# Designing a minibinder against a bacterial four-helix bundle protein

The site on this bacterial four-helix bundle protein mixes aliphatic side chains with acids, bases and amides on a mostly helical surface. A binder must cover nonpolar groups while compensating the polar groups that it strips of water.

Target sequence: MYVKSFRNLEVYKRARELSGVIFQITSGFPKEETYSLTDQVRRSSRSVGAQIAEAWGKRRYEKHFISKLTDADGEQLETQHWIETVMDCSYISEEVAKDLLKQYATIGKMLNSMMNKSESFCNNVVNEASPTDY

Starting 88-residue minibinder: SKPRRVEDMERRLLEAARRLYEDGSPENVAAVNAVLAEIDADEEVTPGDALNIIKALAAQGWSGNMGINKTLASLQLILSKAKKRAAQ

This is the structural model for those sequences.
Amino acid sequence: MYVKSFRNLEVYKRARELSGVIFQITSGFPKEETYSLTDQVRRSSRSVGAQIAEAWGKRRYEKHFISKLTDADGEQLETQHWIETVMDCSYISEEVAKDLLKQYATIGKMLNSMMNKSESFCNNVVNEASPTDY
Amino acid sequence: SKPRRVEDMERRLLEAARRLYEDGSPENVAAVNAVLAEIDADEEVTPGDALNIIKALAAQGWSGNMGINKTLASLQLILSKAKKRAAQ
């Protein structure tokens, strides 16, 4: 699929929306967690989208593109760890935790698919007369 | 069991969520949000009520859908608020 901006990547849209869900859910956590669990899961969930955006900017260099997508995958795995921690603390119900874990697993599958198709994404930059839309 | 009012809100939420699951239109999002706002405003909703609504929605098998995920997140906040009320 032709993609003009990183904002149009389905994996980016999901990551961005999920970080908003994490922000919403963590607003109900105990104040004691503000600078610990809340901070950690917000930071990792927000980093997924940031790493995807950075990968997009590195499409000229396929190895760098893949490396940054790997970083994004690491951040979504870390977010899954924090969600399991949040569930262990009983800060969210099992049902909500399982749904979030499934959503981040989907992001992982999408990132792996992008890495498998990296040549396609990197060729689009080479074939364009000007830089991608900012 | 739960009051007839809570059963009615749960039923309406599940119906709105079903439509949202089938079609992510702004109208269906708004319909879900309207019922969520009604549940959120009801200070007689207990933690048990809120958890039962979460369980009922999760049981539909729509997990992984972004609209349903956002709905579950809102219900989780409602549950958290109900727990704080009950602890007072």

All structures and binding outcomes described here are computed, not measured. Each step makes a replacement in the running best, which is initially the starting design.

## Step 1: N69E

With N69E installed, the design is predicted to be a superior binder. In binder helix 4, N69 rests against target Q103. E69 keeps that contact and adds a hydrogen bond, while binder S63 gains hydrogen bonds to target D99 and Q103. These gains apparently outweigh the nearby like charge of D99 and lost packing by binder A58 and L72. N69E is carried forward.

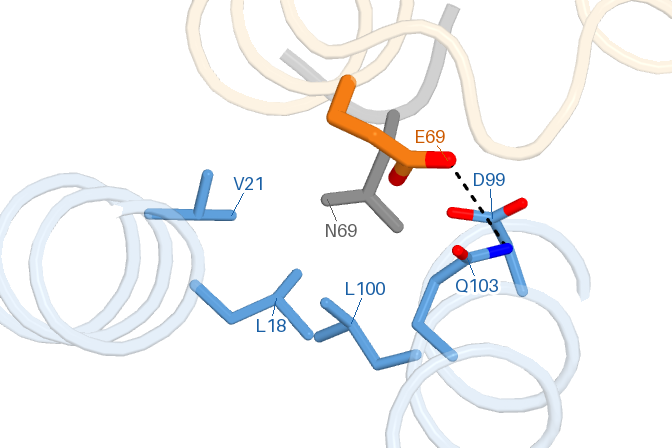
N69E, with the old side chain in gray, the new in orange, and target L18, V21, D99, L100 and Q103 in blue. In every panel, a dashed line is a polar contact in that particular model; a bond that most other predictions lack is treated as absent in the text.

## Step 2: E69P

If E69P is introduced, predicted binding stays about the same. Proline still touches target Q103, but the hydrogen bonds from binder positions 63 and 69 disappear. Relief of repulsion, restored packing and a salt bridge from binder K70 to target E17 may compensate. E69 stays.

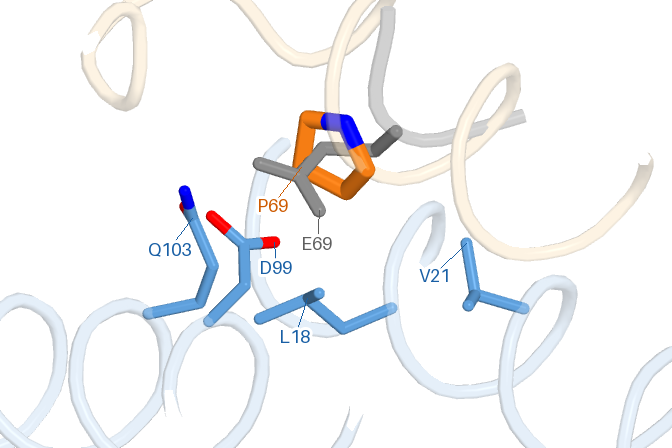
E69P beside target L18, V21, D99 and Q103.

## Step 3: L77Y

Against the running best, L77Y is predicted to give a poorer binder. This helix 4 leucine lies against target Q24 and I25, whereas tyrosine meets target S27 and G28. The larger ring may not fit where leucine sits, and contacts gained elsewhere do not make up the difference. L77 is retained.

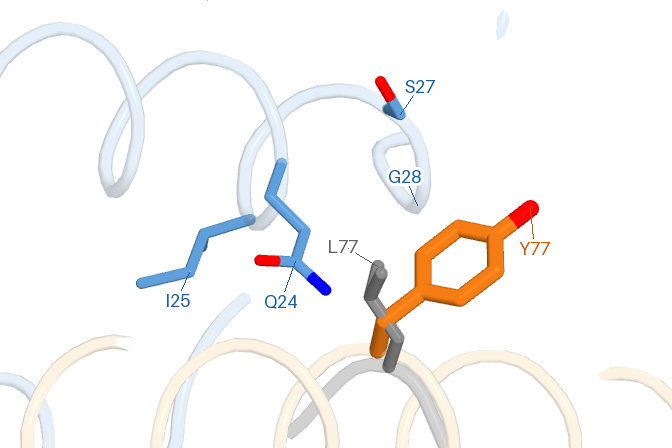
L77Y with target Q24, I25, S27 and G28.

## Step 4: S74I

Assessed computationally, S74I underperforms the running best by a wide margin. S74, in binder helix 4, hydrogen bonds to target Q24, and the variant has no reliable bound arrangement. Isoleucine removes the hydroxyl and adds branched bulk, either of which could disrupt this polar contact. Serine stays.

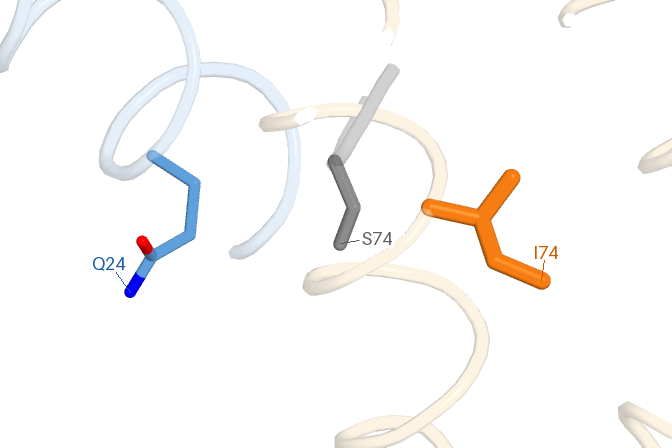
S74I next to target Q24.

## Step 5: L51P

With L51P installed, the design is expected to be a far inferior binder. L51, in binder helix 3, only grazes target S93 and E95, yet the variant cannot be placed with confidence. Proline lacks a backbone amide hydrogen, so damage to the helix is a plausible cause. L51 is kept.

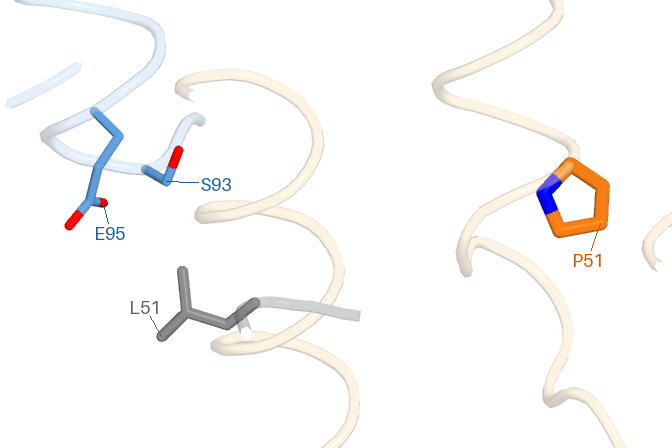
L51P laid onto the earlier design's pose, near target S93 and E95.

## Step 6: Q76L

If Q76L is introduced, modelled binding weakens sharply. Q76, in binder helix 4, lies against target I92 and hydrogen bonds to both the backbone and side chain of target S93. Leucine cannot form those bonds, which probably explains why no dependable complex emerges. Q76 remains.

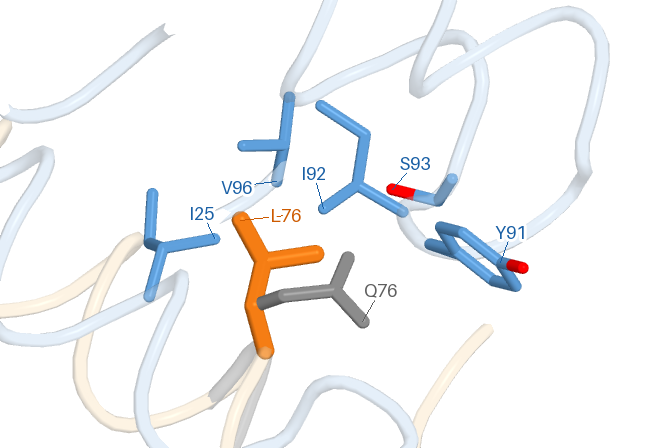
Q76L overlaid on the earlier pose, with target I25, Y91, I92, S93 and V96.

## Step 7: K55Y

Against the running best, K55Y is predicted to give a much poorer binder. K55, in binder helix 3, contacts target E95, while the variant's placement is uncertain. A neutral, rigid ring likely suits this acidic neighbor less than a flexible, positive side chain does. Lysine is retained.

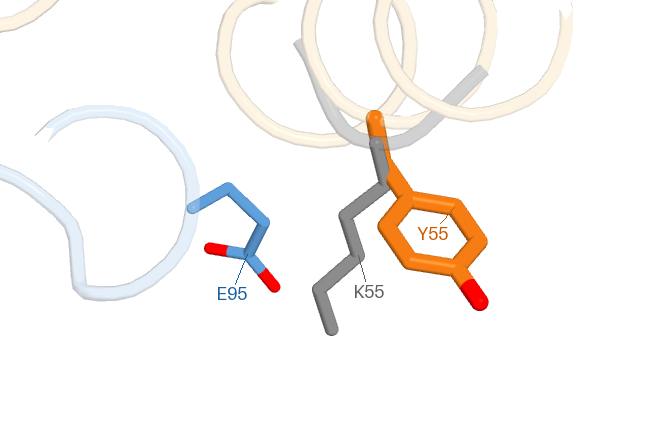
K55Y superimposed on the earlier pose, beside target E95.

## Step 8: K70L

In the predictions, K70L falls far short of the running best. K70, in binder helix 4, only brushes target V21 and Q24, yet leucine yields no convincing complex. Such light contacts do not explain the loss, although the salt bridge to target E17 in steps 2 and 3 suggests that charge matters. K70 stays.

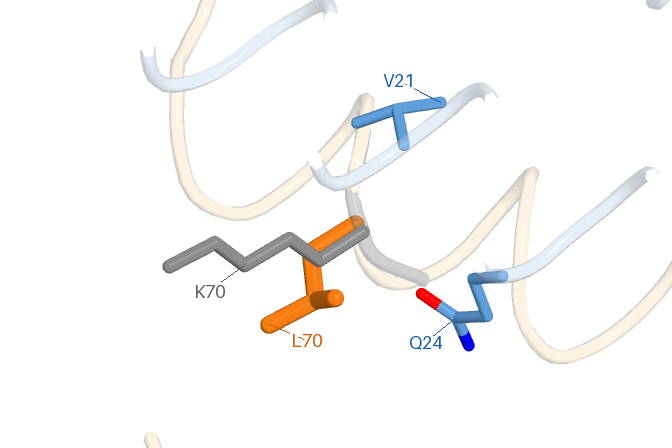
K70L laid onto the earlier pose, with target V21 and Q24.

## Step 9: S63D

With S63D installed, the design is predicted to be an equivalent binder. The binder's loop serine hydrogen bonds to target D99 and Q103. Aspartate keeps the Q103 bond and packs against target K102, forming a salt bridge, but also brings negative charge close to D99. The effects appear to cancel, and S63 remains.

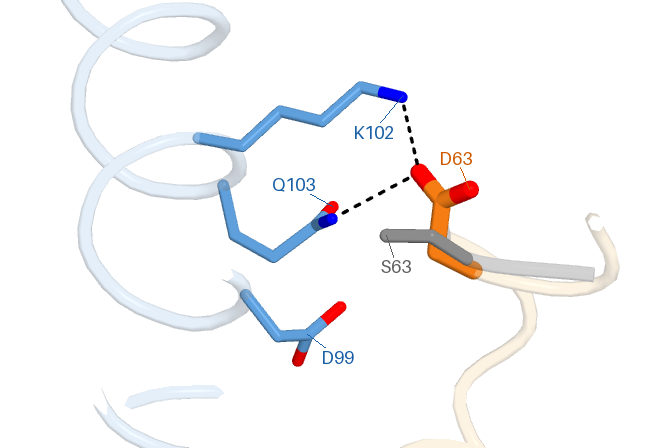
S63D among target D99, K102 and Q103.

## Step 10: S63Q

If S63Q is introduced, binding is expected to weaken. Glutamine leans on target D99 but reproduces neither of serine's hydrogen bonds. Together with the aspartate result, this suggests that a short polar side chain best matches the spacing between loop and target. Serine is kept.

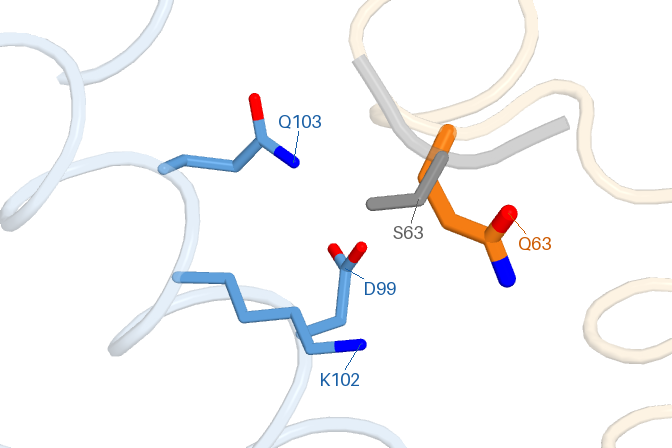
S63Q with target D99, K102 and Q103.

## Step 11: A58S

Against the running best, A58S is predicted to give a better binder. At this helix 3 position, alanine and serine both make only marginal contact with target E95, so the contacts leave the gain unexplained. A small hydroxyl may simply suit the polar surroundings. A58S joins N69E in the running best.

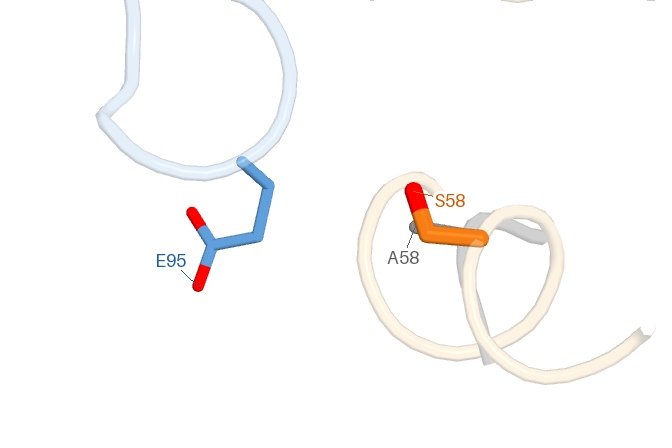
A58S beside target E95.

## Step 12: K70Q

As modelled, K70Q greatly underperforms the running best. Lysine's light contact with target V21 and Q24 gives way to an unreliable placement of the binder. Since polar glutamine fares as badly as nonpolar leucine, the missing feature is probably the positive charge. K70 is again retained.

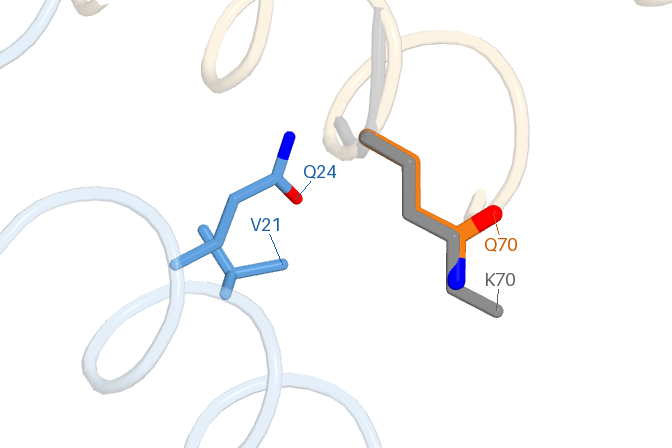
K70Q overlaid on the earlier pose, near target V21 and Q24.

## Step 13: G64S

With G64S installed, the design is predicted to be an inferior binder. Either loop residue only skims target R14 and Q103. Nearby, binder S63 trades its side-chain hydrogen bond to Q103 for a backbone one, and binder E69 and A73 lose packing while S58 and S63 gain some. Glycine may allow a loop shape that serine disfavors, and it stays.

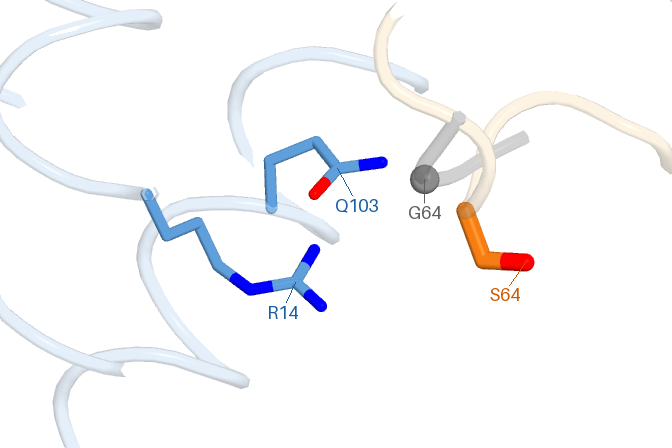
G64S with target R14 and Q103.

## Step 14: I54M

If I54M is introduced, computed binding weakens greatly. I54, in binder helix 3, lightly touches target S93, E95 and V96, whereas methionine settles against V96. That closer contact does not explain the loss; the branched isoleucine may instead support the binder's own helix packing. I54 is kept.

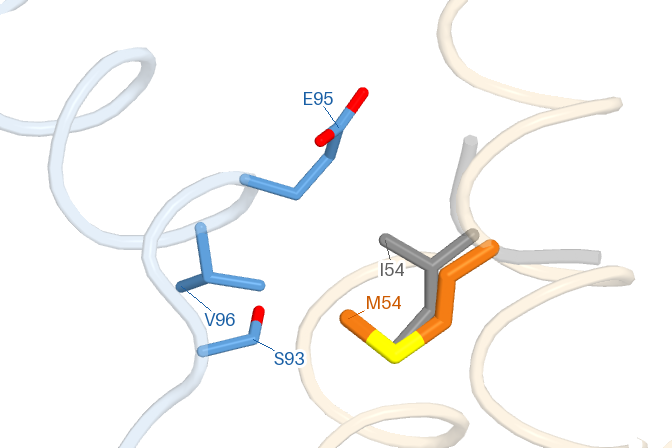
I54M near target S93, E95 and V96.

## Step 15: Q76W

Against the running best, Q76W is predicted to give a far poorer binder. Glutamine's contacts with target I92 and S93 are replaced by no trustworthy arrangement. Tryptophan and leucine differ considerably in size, but both lack the amide that bonds to S93, making its loss the likely common cause. Q76 stays.

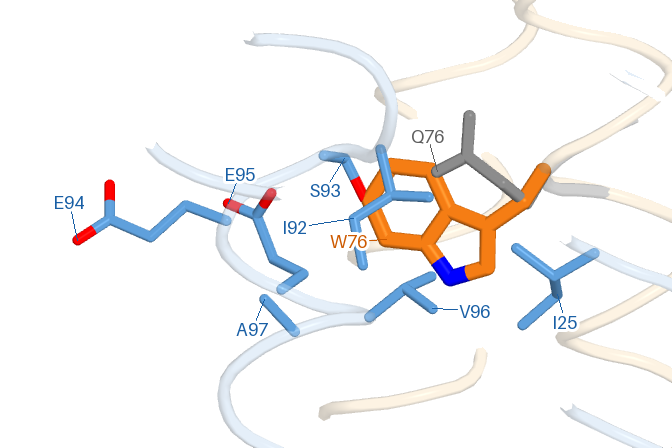
Q76W laid onto the earlier pose, with target residues including I25, I92, S93 and V96.

## Step 16: E69L

Assessed computationally, E69L outperforms the running best. By this step, binder E69 rests on target Q103 without a hydrogen bond and remains near the like charge of target D99. Leucine packs against target V21, D99, L100 and Q103, while binder S63 shifts its hydrogen bonds to target K102. Covering nonpolar surface probably drives the gain, since proline also removes the charge but touches only Q103 and brings no benefit. E69L is carried forward.

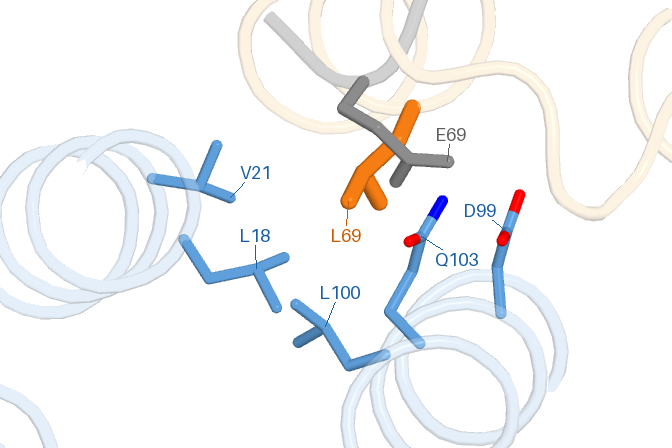
E69L among target L18, V21, D99, L100 and Q103.

## A58S+N69L

The overall best design differs from the start by A58S+N69L. It is predicted to bind far better than the starting design, and its interface is modelled with confidence.

Final sequence: SKPRRVEDMERRLLEAARRLYEDGSPENVAAVNAVLAEIDADEEVTPGDALNIIKALSAQGWSGNMGILKTLASLQLILSKAKKRAAQ

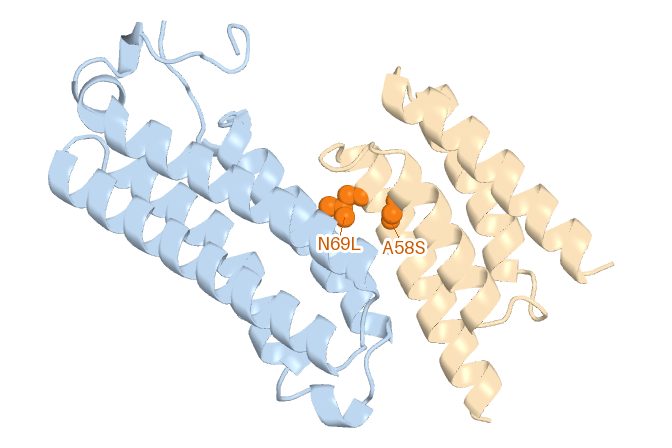
The whole final complex, with the target in pale blue, the binder in pale orange and side chains that differ from the start as orange spheres.

## What this target wants from a binder

The predictions favor nonpolar packing by binder helix 4, framed by specific polar contacts. Leucine at binder position 69 reaches target V21 and L100, and binder M66, which no step varies, covers target E17 and L18. Along the same helix, the preferred residues are positive K70 facing target E17, small polar S74 bonding to target Q24, and the amide of Q76 bonding to target S93.

In binder helix 3, the predictions favor branched I54, positive K55 and small polar S58 around target E95. The connecting loop does best with glycine at 64 and a short hydrogen-bonding residue at 63.

The changes to avoid in the binder, by these predictions, are neutral residues at 55 or 70, hydrophobic ones at 74 or 76, proline at 51 and methionine at 54. Added bulk at 63, 64 or 77 can also carry a cost, though a smaller one. Extra hydrophobicity is favored where it meets the target's aliphatic patch and leaves the surrounding lysines and the bonds to target Q24 and S93 intact.